A serine at the start of a helix sits in the middle of this site on a SiaC family regulatory phosphoprotein domain-containing protein. Beside it lie a loop, a few nonpolar side chains and two acidic stretches of helix.

Target sequence: MLDIPATKTSPRIFFSEESKKLKISGESYPENTFAFFEPVFTWLNTELPNYDQVTIEVNIRYMNSSSTKCLLDIMDMLAEAAEKGSNISAIWYYDPENERSHEIALEFGEDVSIPFIIKPEDQSGQS

The binder was a 63-residue miniprotein, two helices joined by a loop.

Starting sequence: MTERERETVARRAFRRAFHVAFVARMAARGYPDGRHENMDDDVKLLLREYREGLREFMAALAQ

Every structure and binding outcome described here was computed rather than measured. Each step made one or two swaps in the current lead, initially the starting design, and was compared with it.

## Step 1: A28G and H36N

The predicted effect of A28G with H36N on binding was detrimental. Neither Ala28 in the binder's first helix nor His36 in its loop had touched the target consistently, yet the variant could not be placed reliably. The contacts did not explain this.

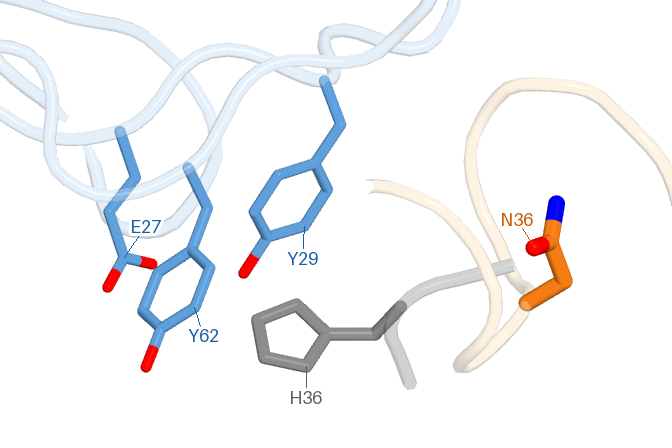
H36N, with the old side chain gray, the new one orange, and target Glu27, Tyr29 and Tyr62 blue. These views use one predicted model apiece and draw its polar contacts as dashes; the description keeps to bonds found in a majority of the models.

## Step 2: R48H

In silico, R48H left affinity about the same and was not kept. Arg48, on the binder's second helix, had formed a salt bridge with target Glu107, which histidine only grazed. That bridge therefore seemed dispensable.

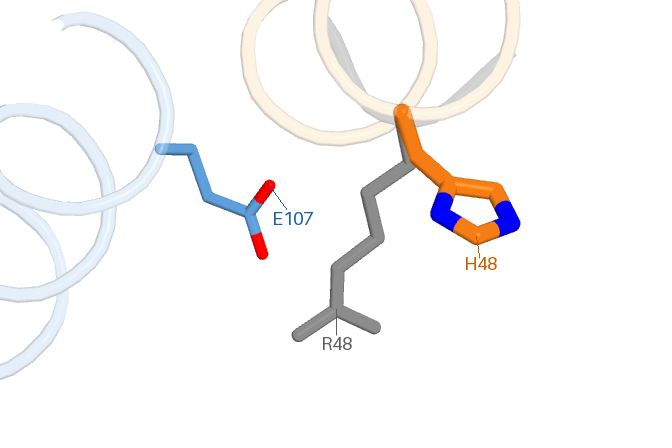
R48H beside target Glu107.

## Step 3: F22L

With F22L present, the binder's hold was predicted to loosen. Phe22, on its first helix, had rested against target Ser65, whereas the leucine variant had no dependable binding position. The larger ring may have supported the interface or the binder's own fold.

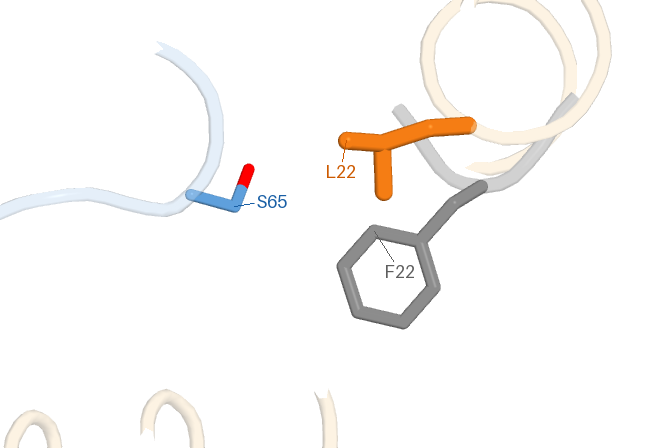
F22L laid onto the earlier pose, beside target Ser65.

## Step 4: H36F

Our model suggested that H36F hindered recognition of the target. Binder His36 had no lasting target contact to lose, but phenylalanine left the docking uncertain. An effect on the loop's shape was possible, though the contacts offered no explanation.

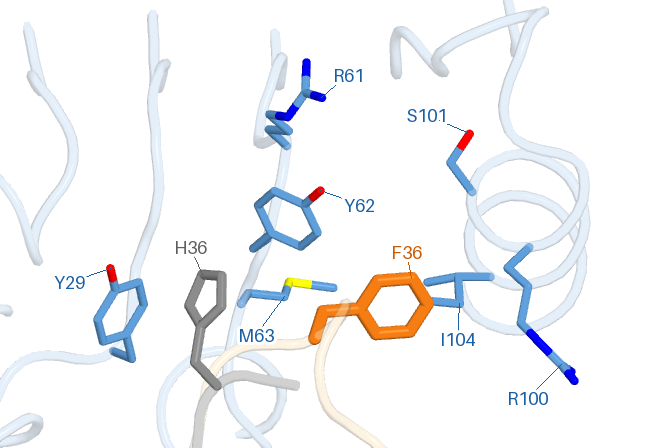
H36F laid onto the earlier pose, with target residues including Tyr29, Tyr62 and Arg100.

## Step 5: L46N

We evaluated L46N, and this binder was predicted to bind more weakly than the current lead. Leu46, on the binder's second helix, had lain against target Ser65 and Thr68. With asparagine no reliable complex emerged, suggesting that a small polar side chain could not replace that packing.

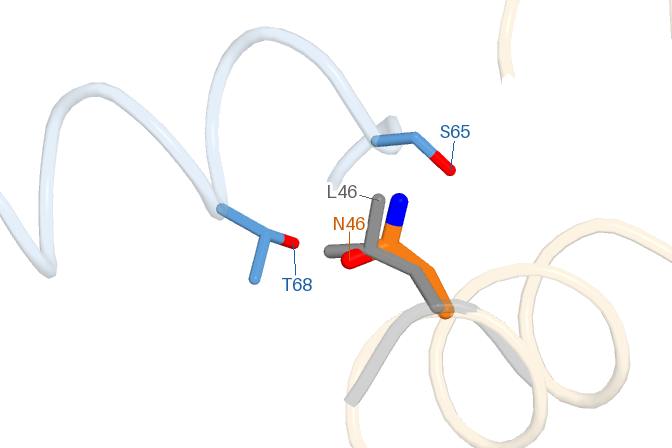
L46N beside target Ser65 and Thr68.

## Step 6: D40Y and R48H

The computed effect of D40Y with R48H was neutral, and neither was kept. Binder Asp40 had packed against target Arg100 and Ile104. Tyrosine also reached target Tyr62 and Ser101 and hydrogen-bonded to Asn98 and the Arg61 backbone, while binder His48 lost contact with target Glu107. The extra contacts brought no net gain.

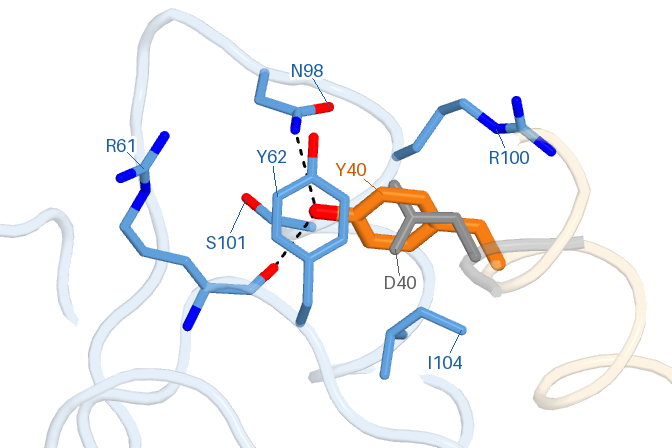
D40Y among target Arg61, Tyr62, Asn98, Arg100, Ser101 and Ile104.

## Step 7: L46Y

In silico, L46Y raised affinity greatly, and this variant became the current lead. Tyrosine lay against target Ser65 and Thr68 just as leucine had, while binder His19 gained a hydrogen bond to target Ser66 and contact with target Phe34. A broad ring with a polar tip may cover these small hydroxyl-bearing residues better, though the contacts hardly explained so large a gain.

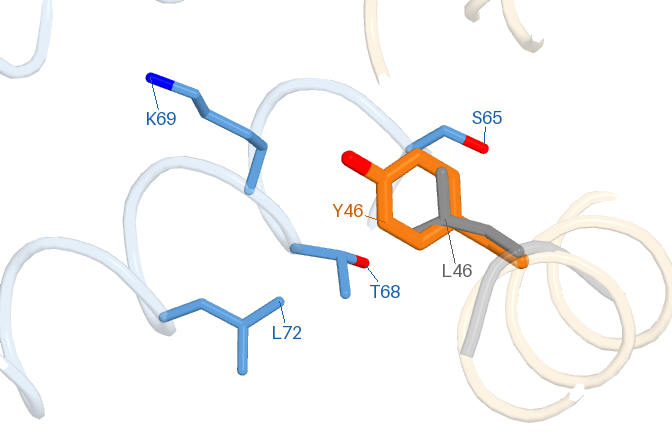
L46Y with target Ser65, Thr68, Lys69 and Leu72.

## Step 8: R15D

With R15D, the binder's hold was expected to loosen. Arg15, on its first helix, had formed salt bridges with target Asp73 and Asp76. Aspartate paired with target Lys69 instead, but lost contact with Leu72 and brought negative charge close to both acids. Repulsion probably outweighed the new bridge.

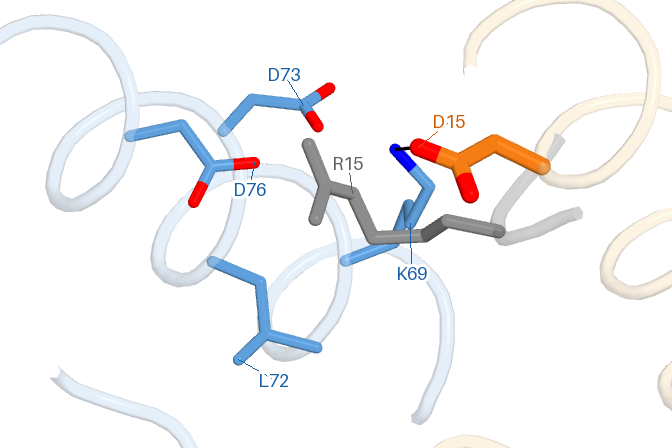
R15D with target Lys69, Leu72, Asp73 and Asp76.

## Step 9: R4K

Our model suggested that R4K did not appreciably affect recognition, so arginine stayed. Near the start of the binder's first helix, lysine preserved the salt bridge to target Glu83. Either positive side chain apparently served.

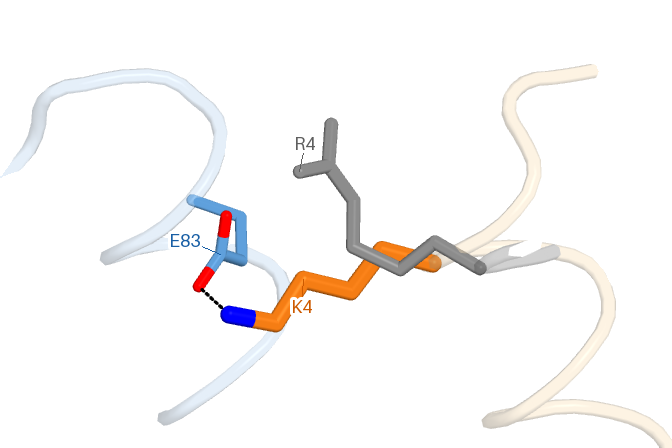
R4K beside target Glu83.

## Step 10: Y50R

We evaluated Y50R, which gave weaker predicted binding than the current lead. Tyr50, on the binder's second helix, had touched target Leu72 and Asp111. Arginine kept only the leucine contact, despite its complementary charge to the aspartate, and binder Arg15 lost its packing against target Lys69 and Leu72. The ring seemed a better fit for this partly nonpolar patch.

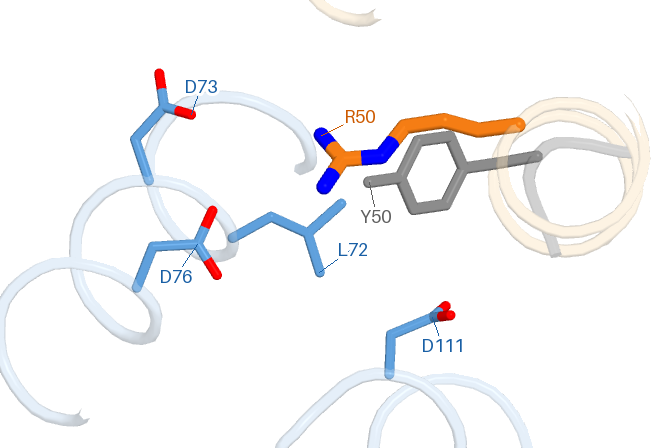
Y50R with target Leu72, Asp73, Asp76 and Asp111.

## Step 11: Y46I

The predicted effect of Y46I was severely detrimental. Binder Tyr46 had covered target Ser65 and Thr68, but isoleucine made no consistent contact and the binder docked differently. Hydrophobicity alone appeared insufficient here, with size and shape probably mattering too.

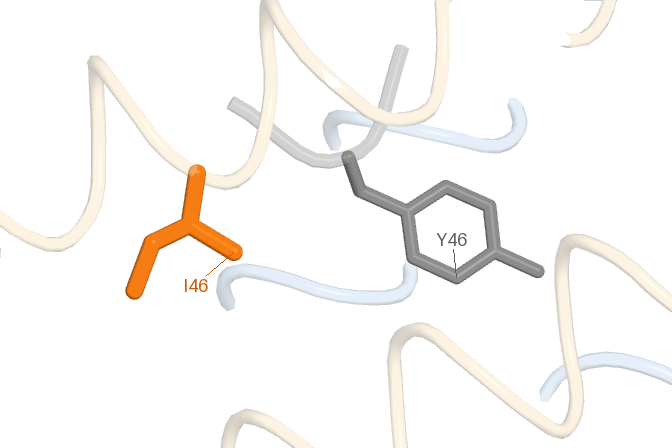
Y46I with the old binder laid onto the new pose and no target residue near enough to draw.

## Step 12: D33L

In silico, D33L lowered affinity. Asp33, in the binder's loop, had hydrogen-bonded to the backbone of target Ser65 and Ser66 and to the Ser66 side chain. Leucine cannot make those bonds and lost steady contact. The aspartate probably capped the target helix, accepting hydrogen bonds from the exposed amides of its first turn.

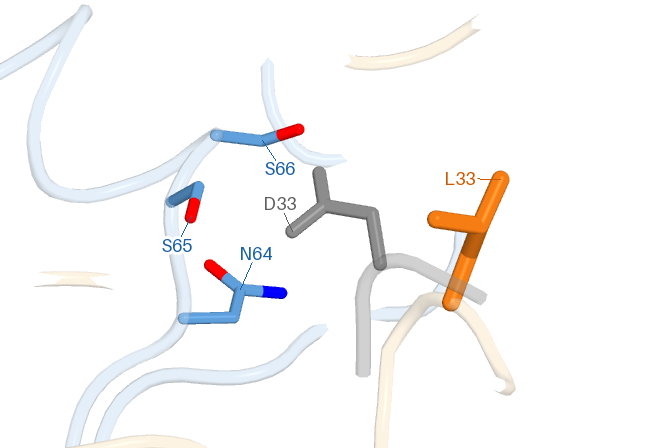
D33L with target Asn64, Ser65 and Ser66.

## Step 13: R12H and R51H

With R12H and R51H present, the binder's grip was predicted to hold, and neither was adopted. At binder position 12, salt bridges to target Asp76 and Glu80 gave way to a hydrogen bond with Asp76. At position 51, the bridge to target Glu107 became a hydrogen bond to its backbone. These replacements may have compensated for the lost charges.

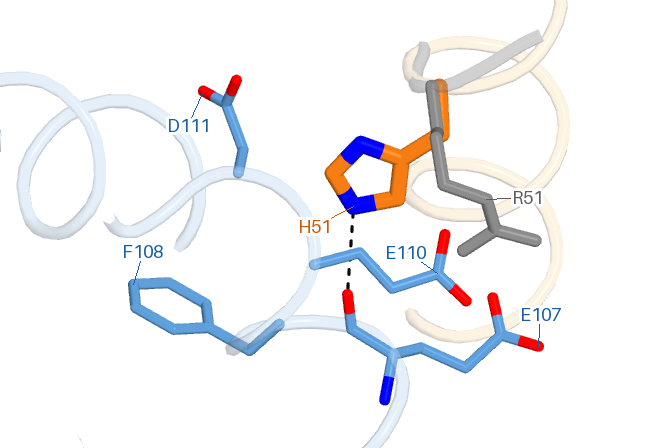
R51H with target Glu107, Phe108, Glu110 and Asp111.

## Step 14: K44I

Our model suggested that K44I enhanced recognition, and it was carried forward. Lys44, on the binder's second helix, had bridged to target Glu103 but sat near the like-charged Arg100. Isoleucine kept the packing against target Arg100, Glu103 and Ile104, plausibly relieving repulsion while suiting their nonpolar portions. Binder Arg35 also gained a salt bridge to target Glu27.

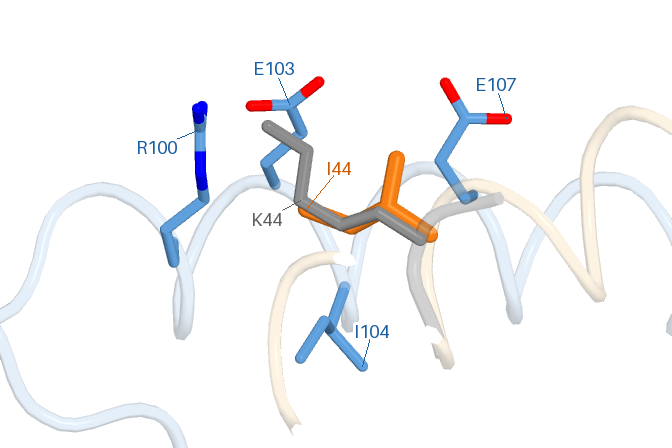
K44I with target Arg100, Glu103, Ile104 and Glu107.

## Step 15: R35K and I44S

We evaluated R35K with I44S, and the modelled binding was weaker than the current lead's. In the binder's loop, lysine retained arginine's contacts with target Glu27 and Tyr29. Serine traded isoleucine's packing for a hydrogen bond to target Glu107. Lost packing was the likelier cause, although neither swap was tested alone.

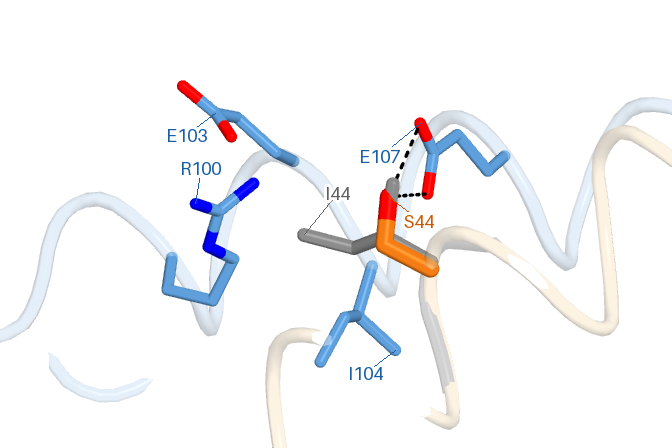
I44S with target Arg100, Glu103, Ile104 and Glu107.

## Step 16: R15Q and F22N

The computed effect of R15Q with F22N was strongly detrimental. Binder Gln15 only brushed target Asp73 and Asp76, where arginine had formed salt bridges. Binder Asn22 replaced ring packing against target Ser65 with a hydrogen bond, and binder Asp33 lost its bond to that serine's backbone. Either swap could have contributed.

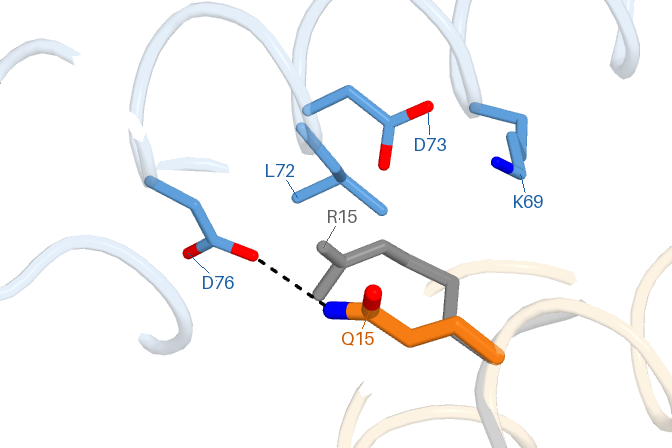
R15Q with target Lys69, Leu72, Asp73 and Asp76.

## Step 17: D33Q

In silico, D33Q reduced affinity. Glutamine preserved the hydrogen bonds to target Asn64, Ser65 and Ser66 but no longer packed against Ser65. Together with the leucine result, this suggested that aspartate's short reach and negative charge suited the partially positive start of the helix.

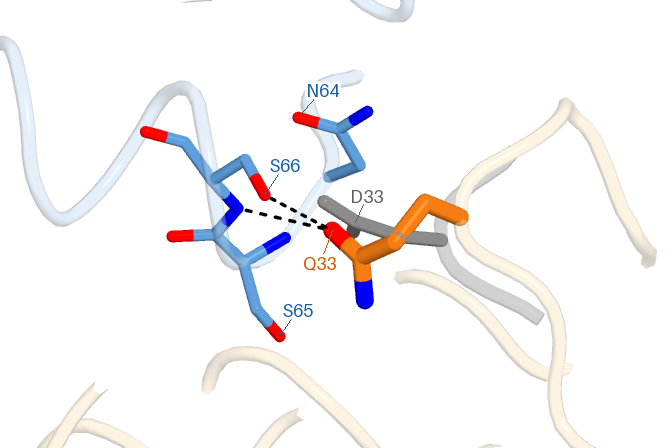
D33Q with target Asn64, Ser65 and Ser66.

## Step 18: R4K

With R4K made in the lead that now carried Ile44, the predicted hold stayed about the same. Lysine kept the salt bridge to target Glu83 without arginine's packing, which seemed to matter little. The swap was not retained.

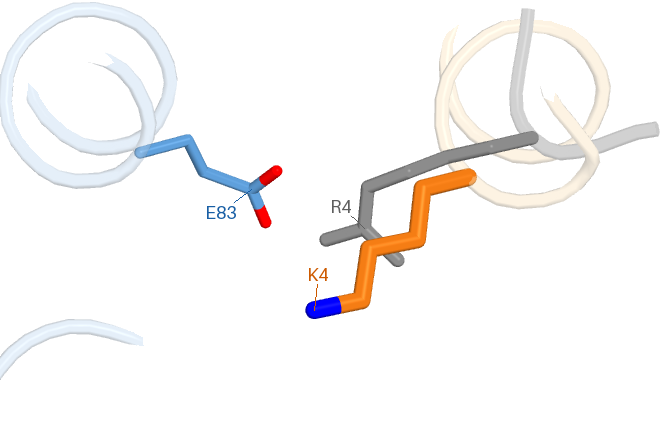
R4K next to target Glu83.

## Step 19: T8R and D42I

Our model suggested that T8R with D42I enhanced recognition, and both were kept. Thr8, on the binder's first helix, had only grazed target Glu80. Arginine packed against it, bridged to target Asp76 and Glu83, and hydrogen-bonded to the Asp76 backbone. Binder position 42 scarcely reached target Ser65 before or after. Elsewhere, the binder's loop gained backbone hydrogen bonds to target Tyr62, while its Phe22 lost contact with target Ser65. The new charge pairs were a plausible cause, but the swaps were not separated.

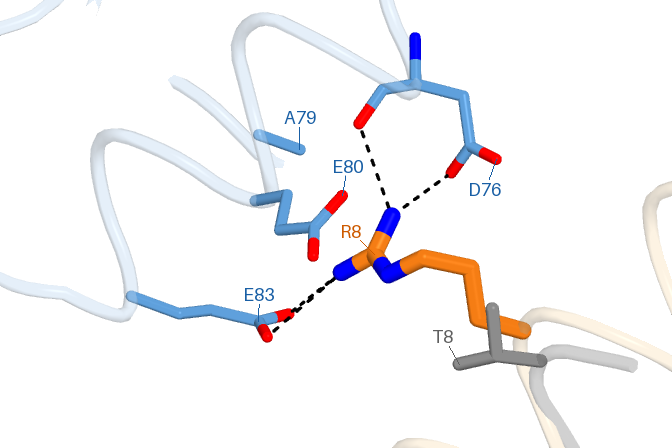
T8R with target Asp76, Ala79, Glu80 and Glu83.

## The resulting design

The best design overall carried T8R, D42I, K44I and L46Y. It was predicted to bind far better than the start, with a confidently modelled interface.

Final sequence: MTERERERVARRAFRRAFHVAFVARMAARGYPDGRHENMDDIVILYLREYREGLREFMAALAQ

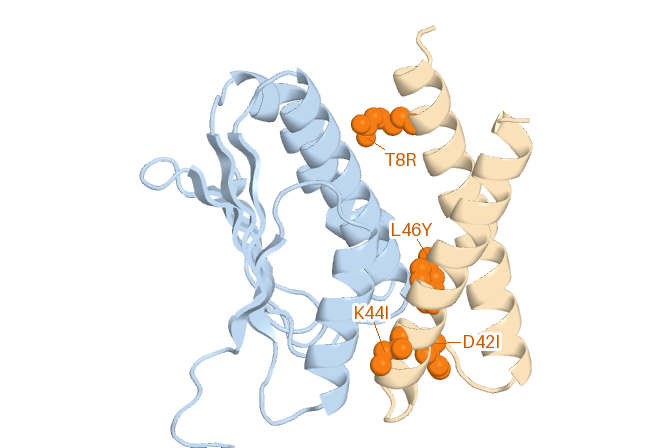
The final complex, with the target pale blue, the binder pale orange and side chains that differ from the start as orange spheres.

## What this target wants

At the center of the site, the predictions favored binder Tyr46 over target Ser65 and Thr68, and binder Asp33 at the start of that same target helix. Facing target Asp73, Asp76 and Glu83, they favored positive charge from binder Arg15 and possibly Arg8, which was tested only alongside Ile42. They also preferred nonpolar isoleucine at binder position 44, against target Arg100 and Ile104, and aromatic rings at binder positions 22 and 50. Binder positions 4, 12, 48 and 51 tolerated the swaps tried.

On the binder, the predictions argued against smaller side chains at 46, leucine or glutamine at 33, an acid at 15, and positive charge at 44 or 50. They also favored leaving its His36 in place, although the reason remained unclear.